# Substitutions in a minibinder against a deaminase

Target deaminase: MAARSKPVFTNEAPRPIGPYSQAIVCGEFVFCSGQLGLDPFTGELAGKSAAEQAERALLNLRAVLNTAGSELSHVVKVTLYLKNMKDFDEVNHAYAKHFIDGKPARSTVGVSDLPKNALVEIDAIAEVR

Starting minibinder, 71 residues: MDEKIKRIARKKVKERFGDEYEVLEIDIFPAIRMVFVELDKDGDGEPDAVVQYELRIKNGKVRLKEVNVNR

The two are predicted to dock like this:
Amino acid sequence: MAARSKPVFTNEAPRPIGPYSQAIVCGEFVFCSGQLGLDPFTGELAGKSAAEQAERALLNLRAVLNTAGSELSHVVKVTLYLKNMKDFDEVNHAYAKHFIDGKPARSTVGVSDLPKNALVEIDAIAEVR
Amino acid sequence: MDEKIKRIARKKVKERFGDEYEVLEIDIFPAIRMVFVELDKDGDGEPDAVVQYELRIKNGKVRLKEVNVNR
């Protein structure tokens, strides 16, 4: 049996800025930290709109998942965190592009604030296949 | 510039897939250097595939490099 849990790291996603891993692989699942729409090279928000930030966040999640031996199509649960619920439709439109074959379970919640004054944060749980 | 990018994206899709898909929408995100093309095969108005291109603009020249196809 593999180790009980393993941290995941890639330079293709933003480096952690605190005491967390980009993801943890445990058993047949990978548990991803929430991603903001940060450019993995500069560490800055990759756009001003919620749609731009959602796209970047999903690209960051994909990089982490690929490194973990997974892929966006293997995601089973997503949580969307929105600073402004008025951004739901544009975020949902950006999100839908990434989940054509198989759509994960999803929660969407409004929050009072996000790190880096971001408009969107997205986390995921996926299968390792 | 957007119309130039869209024309190139449509050309790339036709070269890649022929007439298999109809283009539904082309979303351009210069800030993350990406272009997404939504494709419909069965005519239901829902995308059956999305092609992701890396966008590069240099001296007014637009280049798109396919980096992912989600189906």
């Amino acid at each position: 049996m593999a180790a009980r849990s393993k941290p995941v790291f890639t330079n293709e996603a933003p480096r952690p800025i605190g005491p967390y891993s980009q993801a943890i692989v445990c058993g047949e699942f990978v548990f991803c930290s929430g991603q903001l729409g940060l450019d993995p090279f500069t560490g800055e928000l990759a756009g001003k709109s919620a749609a731009e930030q959602a796209e970047r966040a999903l690209l960051n999640l994909r990089a982490v998942l690929n490194t973990a031996g997974s892929e966006l199509s293997h995601v089973v649960k997503v949580t969307l965190y929105l600073k402004n619920m008025k951004d739901f439709d544009e975020v949902n439109h950006a999100y839908a592009k990434h989940f054509i074959d198989g759509k994960p379970a999803r929660s969407t919640v409004g929050v009072s604030d996000l790190p880096k004054n971001a408009l969107v944060e997205i986390d995921a749980i996926a299968e390792v296949r | 510039m957007d119309e130039k990018i869209k024309r190139i994206a449509r050309k790339k899709v036709k070269e890649r897939f022929g007439d298999e898909y109809e283009v539904l929408e082309i979303d351009i995100f210069p800030a993350i250097r990406m272009v997404f093309v939504e494709l419909d095969k069965d005519g239901d108005g829902e995308p059956d595939a999305v092609v992701q291109y890396e966008l590069r603009i240099k001296n007014g020249k637009v280049r798109l490099k396919e980096v992912n196809v989600n189906r």

The site on the target was largely helical and mixed charged residues (Glu52, Glu55, Arg56, Arg62, Lys97) with nonpolar ones (Ala51, Leu59, Ala96), alongside His93 and His98. Loops added Asp39, Ala46, Gly47, Ile100 and Asp101. All structures and binding effects here, however plausible, were computed rather than measured.

Each trial modified the best design so far, called the reference, and substitutions were carried forward only where stated. The first reference was the starting design, which could not be placed confidently on the target.

## 1. Pro47Gln

Binder Pro47 lay in a loop, with no contacts that could be assigned. With glutamine there, the design ranked about the same. Gln47 was modelled against target Ile100, hydrogen-bonded to the backbone of target Ala96, but these contacts brought no clear advantage.

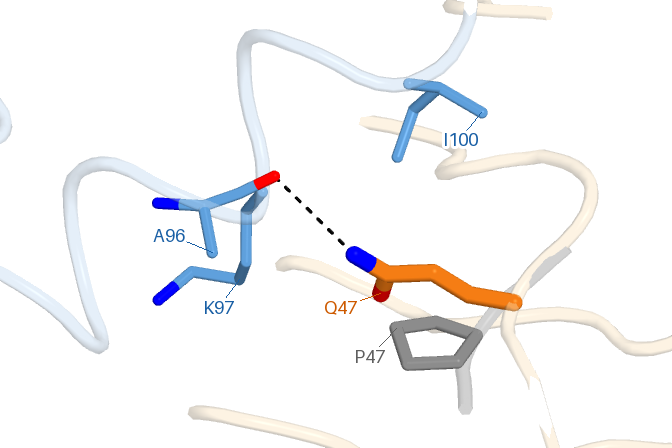
Pro47Gln, with the old side chain in gray, the new one in orange and target Ala96, Lys97 and Ile100 in blue. Here and below, any dashes link polar atoms that lie close in one sampled model; the text goes by what most predictions agree on, which may be fewer bonds.

## 2. Asp27Trp

A bulky tryptophan replaced Asp27, whose partners were unknown, in the binder's first strand. Predicted affinity decreased. The binder still lacked a reliable placement, so no contact explained the loss.

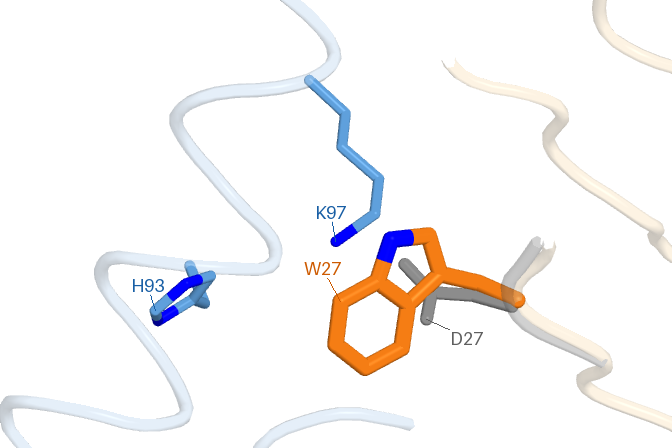
Asp27Trp, shown with target His93 and Lys97.

## 3. Ala31Gly

This substitution removed the methyl group of binder Ala31, a loop residue without defined contacts. The variant ranked lower, and its placement stayed uncertain. Glycine can loosen a loop, but the cause here was unresolved.

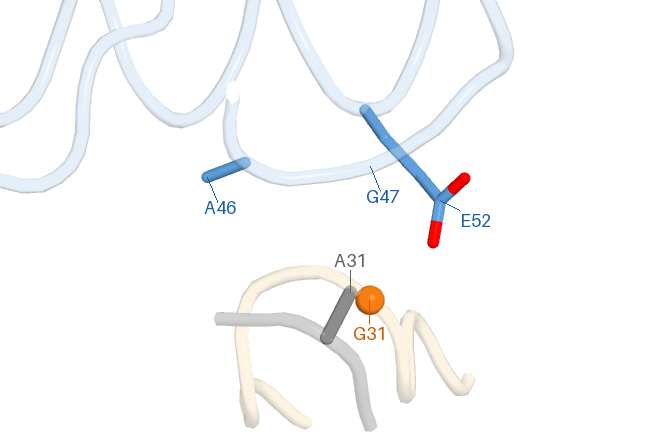
Ala31Gly, shown with target Ala46, Gly47 and Glu52.

## 4. Met34Gln and Asp48Tyr

Met34 in the binder's second strand became glutamine, and Asp48 in the third became tyrosine; neither had known partners. The ranking was essentially unchanged, and no convincing arrangement of the complex emerged.

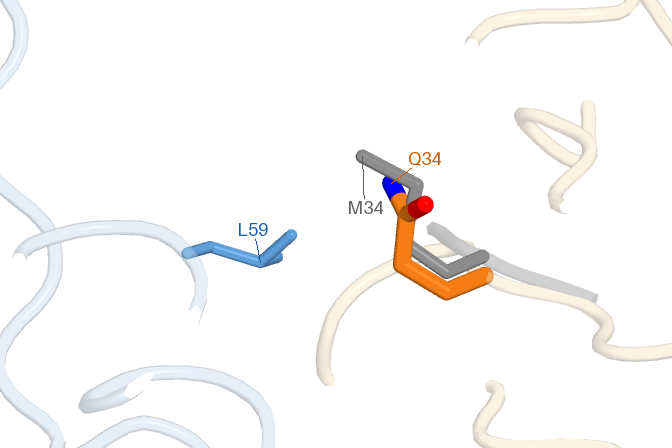
Met34Gln, shown with target Leu59.

## 5. Pro47Met

The binder's loop proline, still without assignable contacts, now became methionine. Predicted affinity increased greatly, and this design became the reference. Met47 rested against target Ala96, Lys97 and Ile100. Glutamine had reached the same patch without benefit, suggesting that what mattered was a flexible, nonpolar side chain against the hydrocarbon surfaces there, beyond simply removing proline.

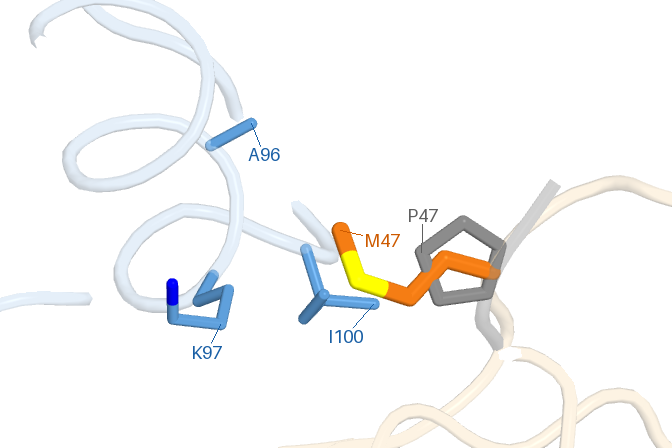
Pro47Met, shown with target Ala96, Lys97 and Ile100.

## 6. Phe36Asn and Asn70Gly

Binder Phe36, in the second strand, lay against target Glu55, Lys97 and His98. Binder Asn70, in the fourth, touched target Ile100 and hydrogen-bonded to the backbone of Lys97 and His98. With asparagine at 36 and glycine at 70, the design ranked far worse and could no longer be placed reliably. Lost aromatic packing or a strand weakened by glycine could have been responsible.

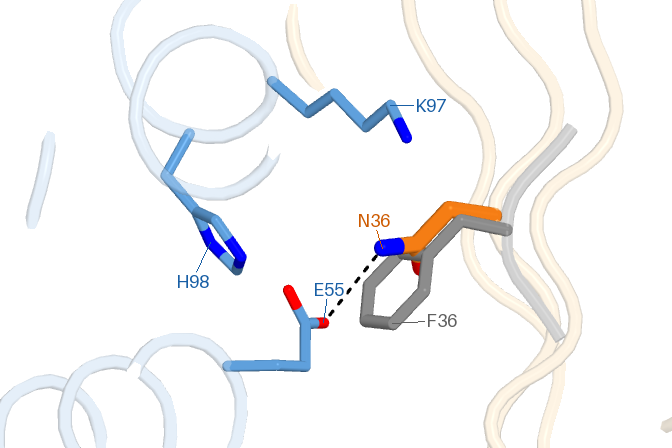
Phe36Asn, shown with target Glu55, Lys97 and His98.

## 7. Phe36Tyr and Arg71Asn

The same binder ring gained a hydroxyl, while terminal Arg71, which only grazed target Ile100 and Asp101, became asparagine. The pair ranked lower. Tyr36 kept the packing and added a hydrogen bond to target Glu55, and Asn71 remained peripheral. Stripping water from the hydroxyl may have cost more than the bond repaid, though losing arginine's charge could also have mattered.

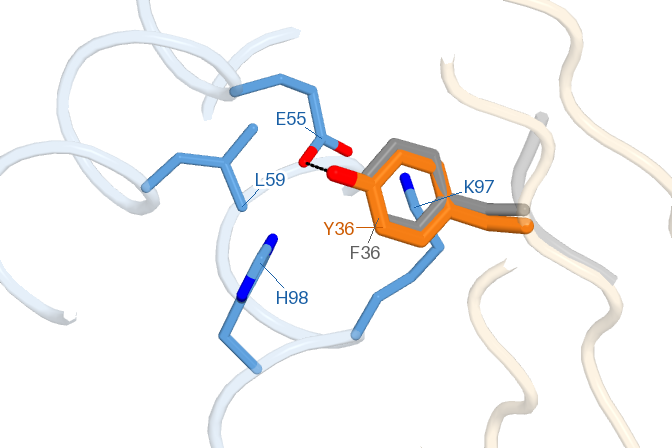
Phe36Tyr, shown with target Glu55, Leu59, Lys97 and His98.

## 8. Asn70Glu

Glutamate replaced binder Asn70, the residue bonded to the backbone of target Lys97 and His98. Predicted affinity held roughly steady. Glu70 merely brushed those residues and Ile100, so the hydrogen bonds appeared dispensable.

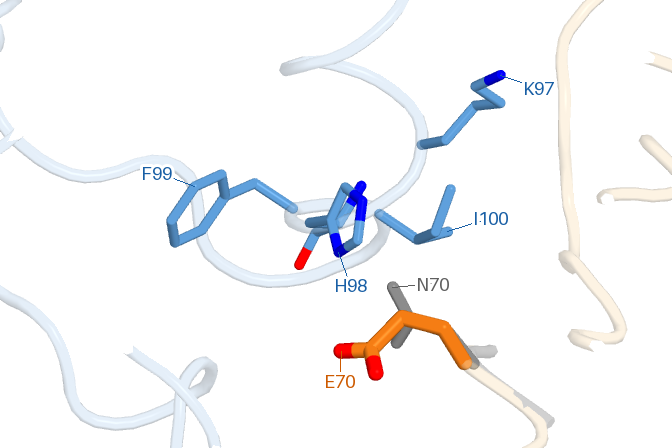
Asn70Glu, shown with target Lys97, His98, Phe99 and Ile100.

## 9. Phe29Tyr and Asn68His

In the binder's first strand, Phe29 contacted target Ala51, Glu52 and Glu55; in its fourth, Asn68 leaned on target Arg62. With tyrosine and histidine in their places, the design ranked higher and became the reference. Both new residues preserved that packing, and Tyr29 added hydrogen bonds to target Glu55 and Lys97, while binder Asn70 lost its bonds to the target backbone. A hydroxyl plausibly suited these charged neighbors, but neither substitution was tested alone.

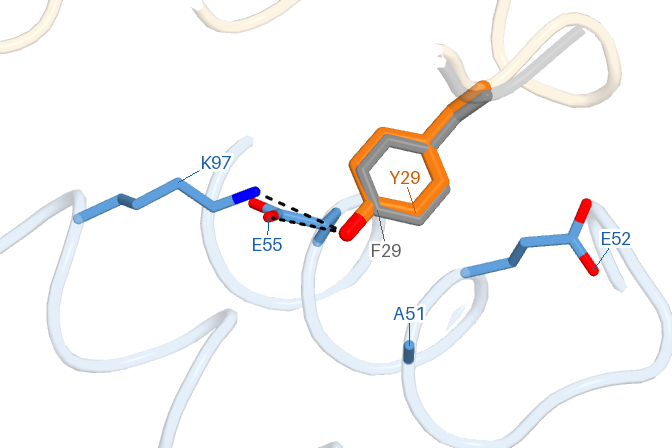
Phe29Tyr, shown with target Ala51, Glu52, Glu55 and Lys97.

## 10. Tyr29Phe and Asn70Ile

Binder Tyr29, bonded to target Glu55 and Lys97, reverted to phenylalanine, and Asn70, now only skimming target Lys97, His98 and Ile100, became isoleucine. Predicted affinity decreased sharply. Phe29 retained its packing without the hydrogen bonds. Ile70 settled against target His98 and Ile100, while binder Phe36 lost contact with His98. The missing hydroxyl, a disturbance from isoleucine's branched side chain, or both may have contributed.

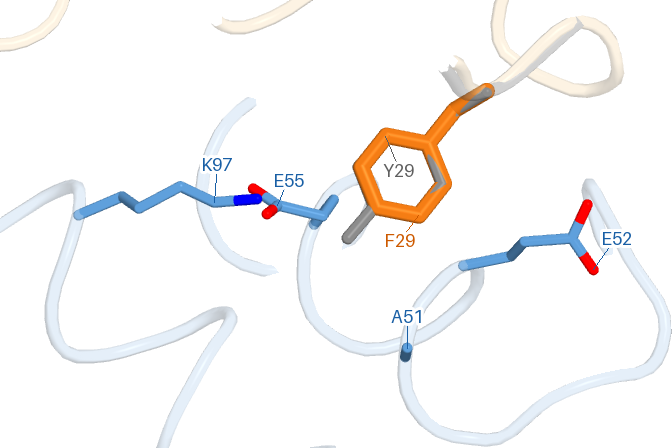
Tyr29Phe, shown with target Ala51, Glu52, Glu55 and Lys97.

## 11. Ala49Val

Ala49, in the binder's third strand, made only glancing contact with target Ile100. Enlarging it to valine left the ranking about level. Val49 had no persistent target partner, consistent with a position outside the main interface.

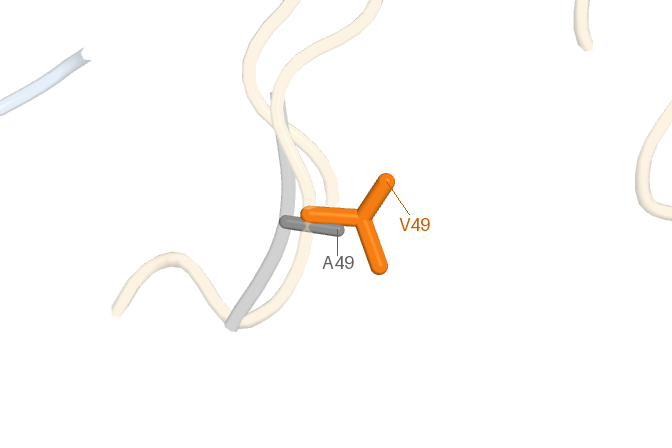
Ala49Val, with no target residue near enough to draw.

## 12. Gln52Glu

Binder Gln52, in the third strand, hydrogen-bonded to target Arg62. Its replacement by glutamate ranked better and was carried forward. Binder Glu52 formed a salt bridge with Arg62, and adding a complementary charge in nearly the same shape probably explained the gain. Elsewhere, binder His68 gained a hydrogen bond to target Arg62 and binder Asn70 regained one to the Lys97 backbone, while Tyr29 lost its bonds to target Glu55 and Lys97.

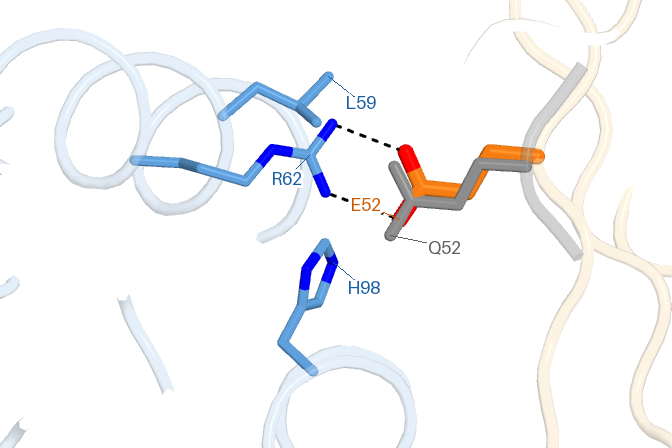
Gln52Glu, shown with target Leu59, Arg62 and His98.

## 13. Phe36His

A smaller, more polar ring replaced binder Phe36, which sat against target Glu55, Lys97 and His98. The design ranked worse. His36 hydrogen-bonded to Glu55 and Lys97 but no longer packed against His98. Although other hydrogen bonds appeared too, binder Arg33 lost its salt bridge to target Asp39, binder Met34 left target Leu59, and binder Glu52 came near the like charge of target Glu55. The extra polar bonds apparently could not replace the fit of phenylalanine.

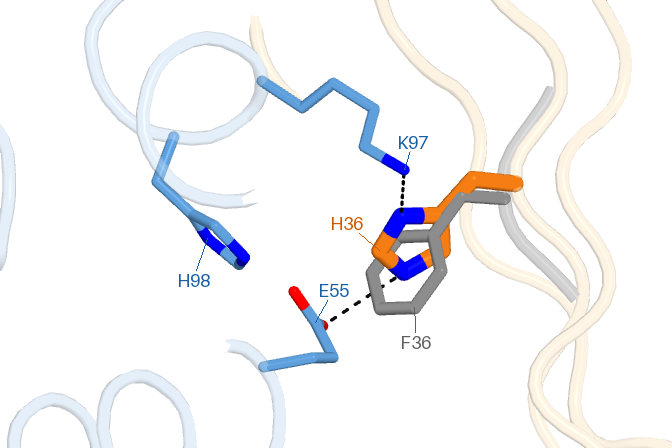
Phe36His, shown with target Glu55, Lys97 and His98.

## 14. Glu22Lys

This substitution reversed the charge of binder Glu22, a first-strand residue with no lasting target contact. Predicted affinity hardly moved. Lys22 also found no partner, probably lying too far away for its charge to matter.

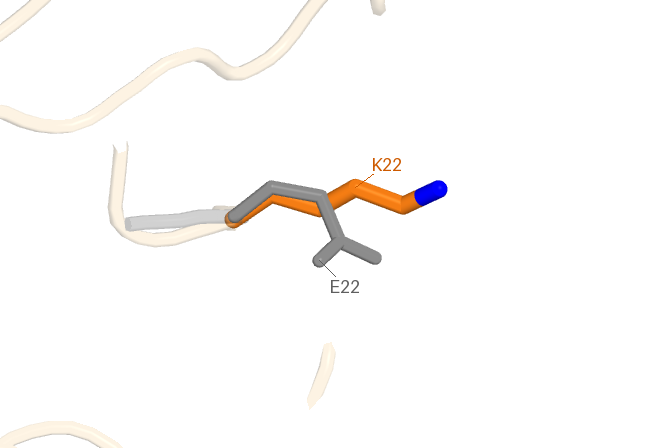
Glu22Lys, with no target residue near enough to draw.

## 15. Ala31Gly

Binder Ala31 now lightly touched target Ala46, Gly47 and Glu52. In this background, glycine ranked on a par with the reference. Its backbone hydrogen-bonded to target Glu52, binder Tyr29 recovered its bonds to target Glu55 and Lys97, and binder Asn70 met target Ile100. These gains may have offset a cost in loop flexibility. The contrast with trial 3 showed that a substitution's effect could depend on the rest of the design.

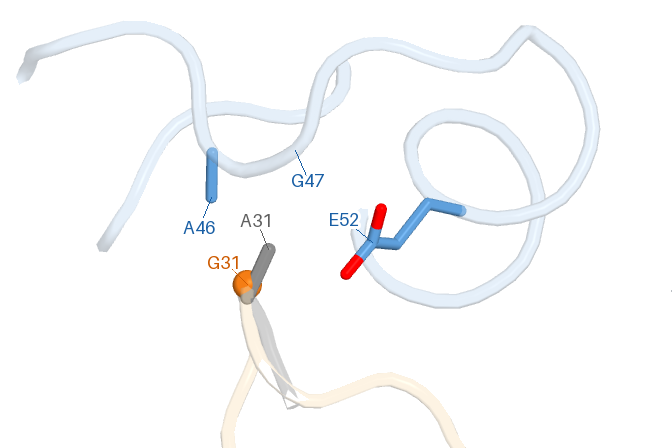
Ala31Gly, shown with target Ala46, Gly47 and Glu52.

## 16. Arg63Lys

Arg63, in the binder's fourth strand, had no stable contact with the target. Exchanging it for lysine made no clear difference to the ranking. Lys63 kept the charge and likewise stayed off the interface. Binder Met34 lost its packing against target Leu59, suggesting that this contact was not essential.

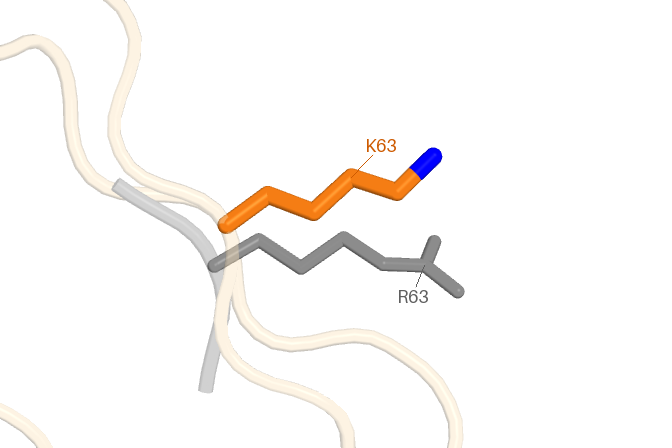
Arg63Lys, with no target residue near enough to draw.

## 17. Ala31Gly and Glu38Pro

Glycine again replaced the peripheral binder Ala31, and proline replaced second-strand Glu38, which hydrogen-bonded to target His93 and lay against Lys97. Predicted affinity stayed about the same. Pro38 lost the bond and scarcely reached Lys97, while the Gly31 backbone bonded to target Glu52. Binder Tyr29 regained its bond to target Glu55, and binder Asp27 packed against Lys97 but approached the negative Glu55. Gains and losses may have balanced.

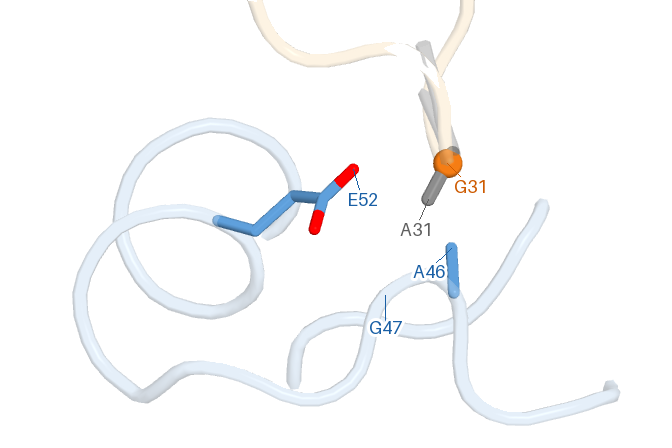
Ala31Gly, shown with target Ala46, Gly47 and Glu52.

## The final design

The best design came from trial 12 and carried Phe29Tyr, Pro47Met, Gln52Glu and Asn68His. It ranked far higher than the start, with a confidently predicted interface.

Final sequence: MDEKIKRIARKKVKERFGDEYEVLEIDIYPAIRMVFVELDKDGDGEMDAVVEYELRIKNGKVRLKEVHVNR

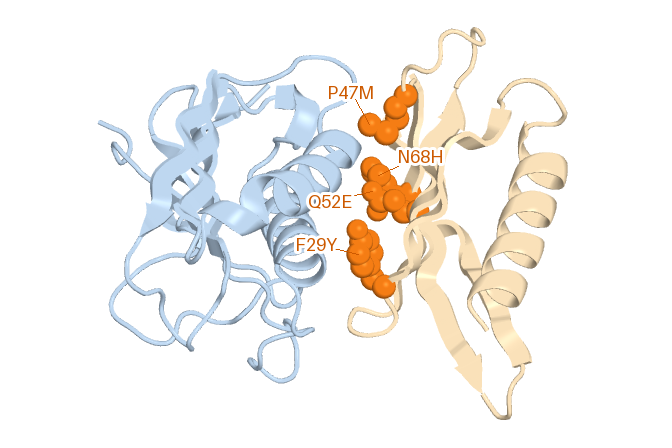
The final complex, with the target in pale blue, the binder in pale orange and side chains that differ from the start as orange spheres.

## What this target wants from a binder

The predictions most clearly favored a flexible, nonpolar methionine at binder position 47, against target Ala96, Lys97 and Ile100. They also favored phenylalanine at 36, against target Glu55, Lys97 and His98, and a negative charge at 52, opposite target Arg62. Tyrosine at 29 and histidine at 68 were favored as a pair.

Around these, the final model paired binder Asp27 with target Lys97 and binder Arg33 with target Asp39 in salt bridges, while binder Ile32 and Val50 added packing. The individual value of those contacts was not established.

The predictions argued against polar replacements for Phe36, tryptophan at 27 (tried only in the starting design), and Tyr29Phe combined with Asn70Ile. Extra hydrogen bonds alone were a poor guide to predicted affinity, which appeared to depend more on well-fitted packing and complementary charge.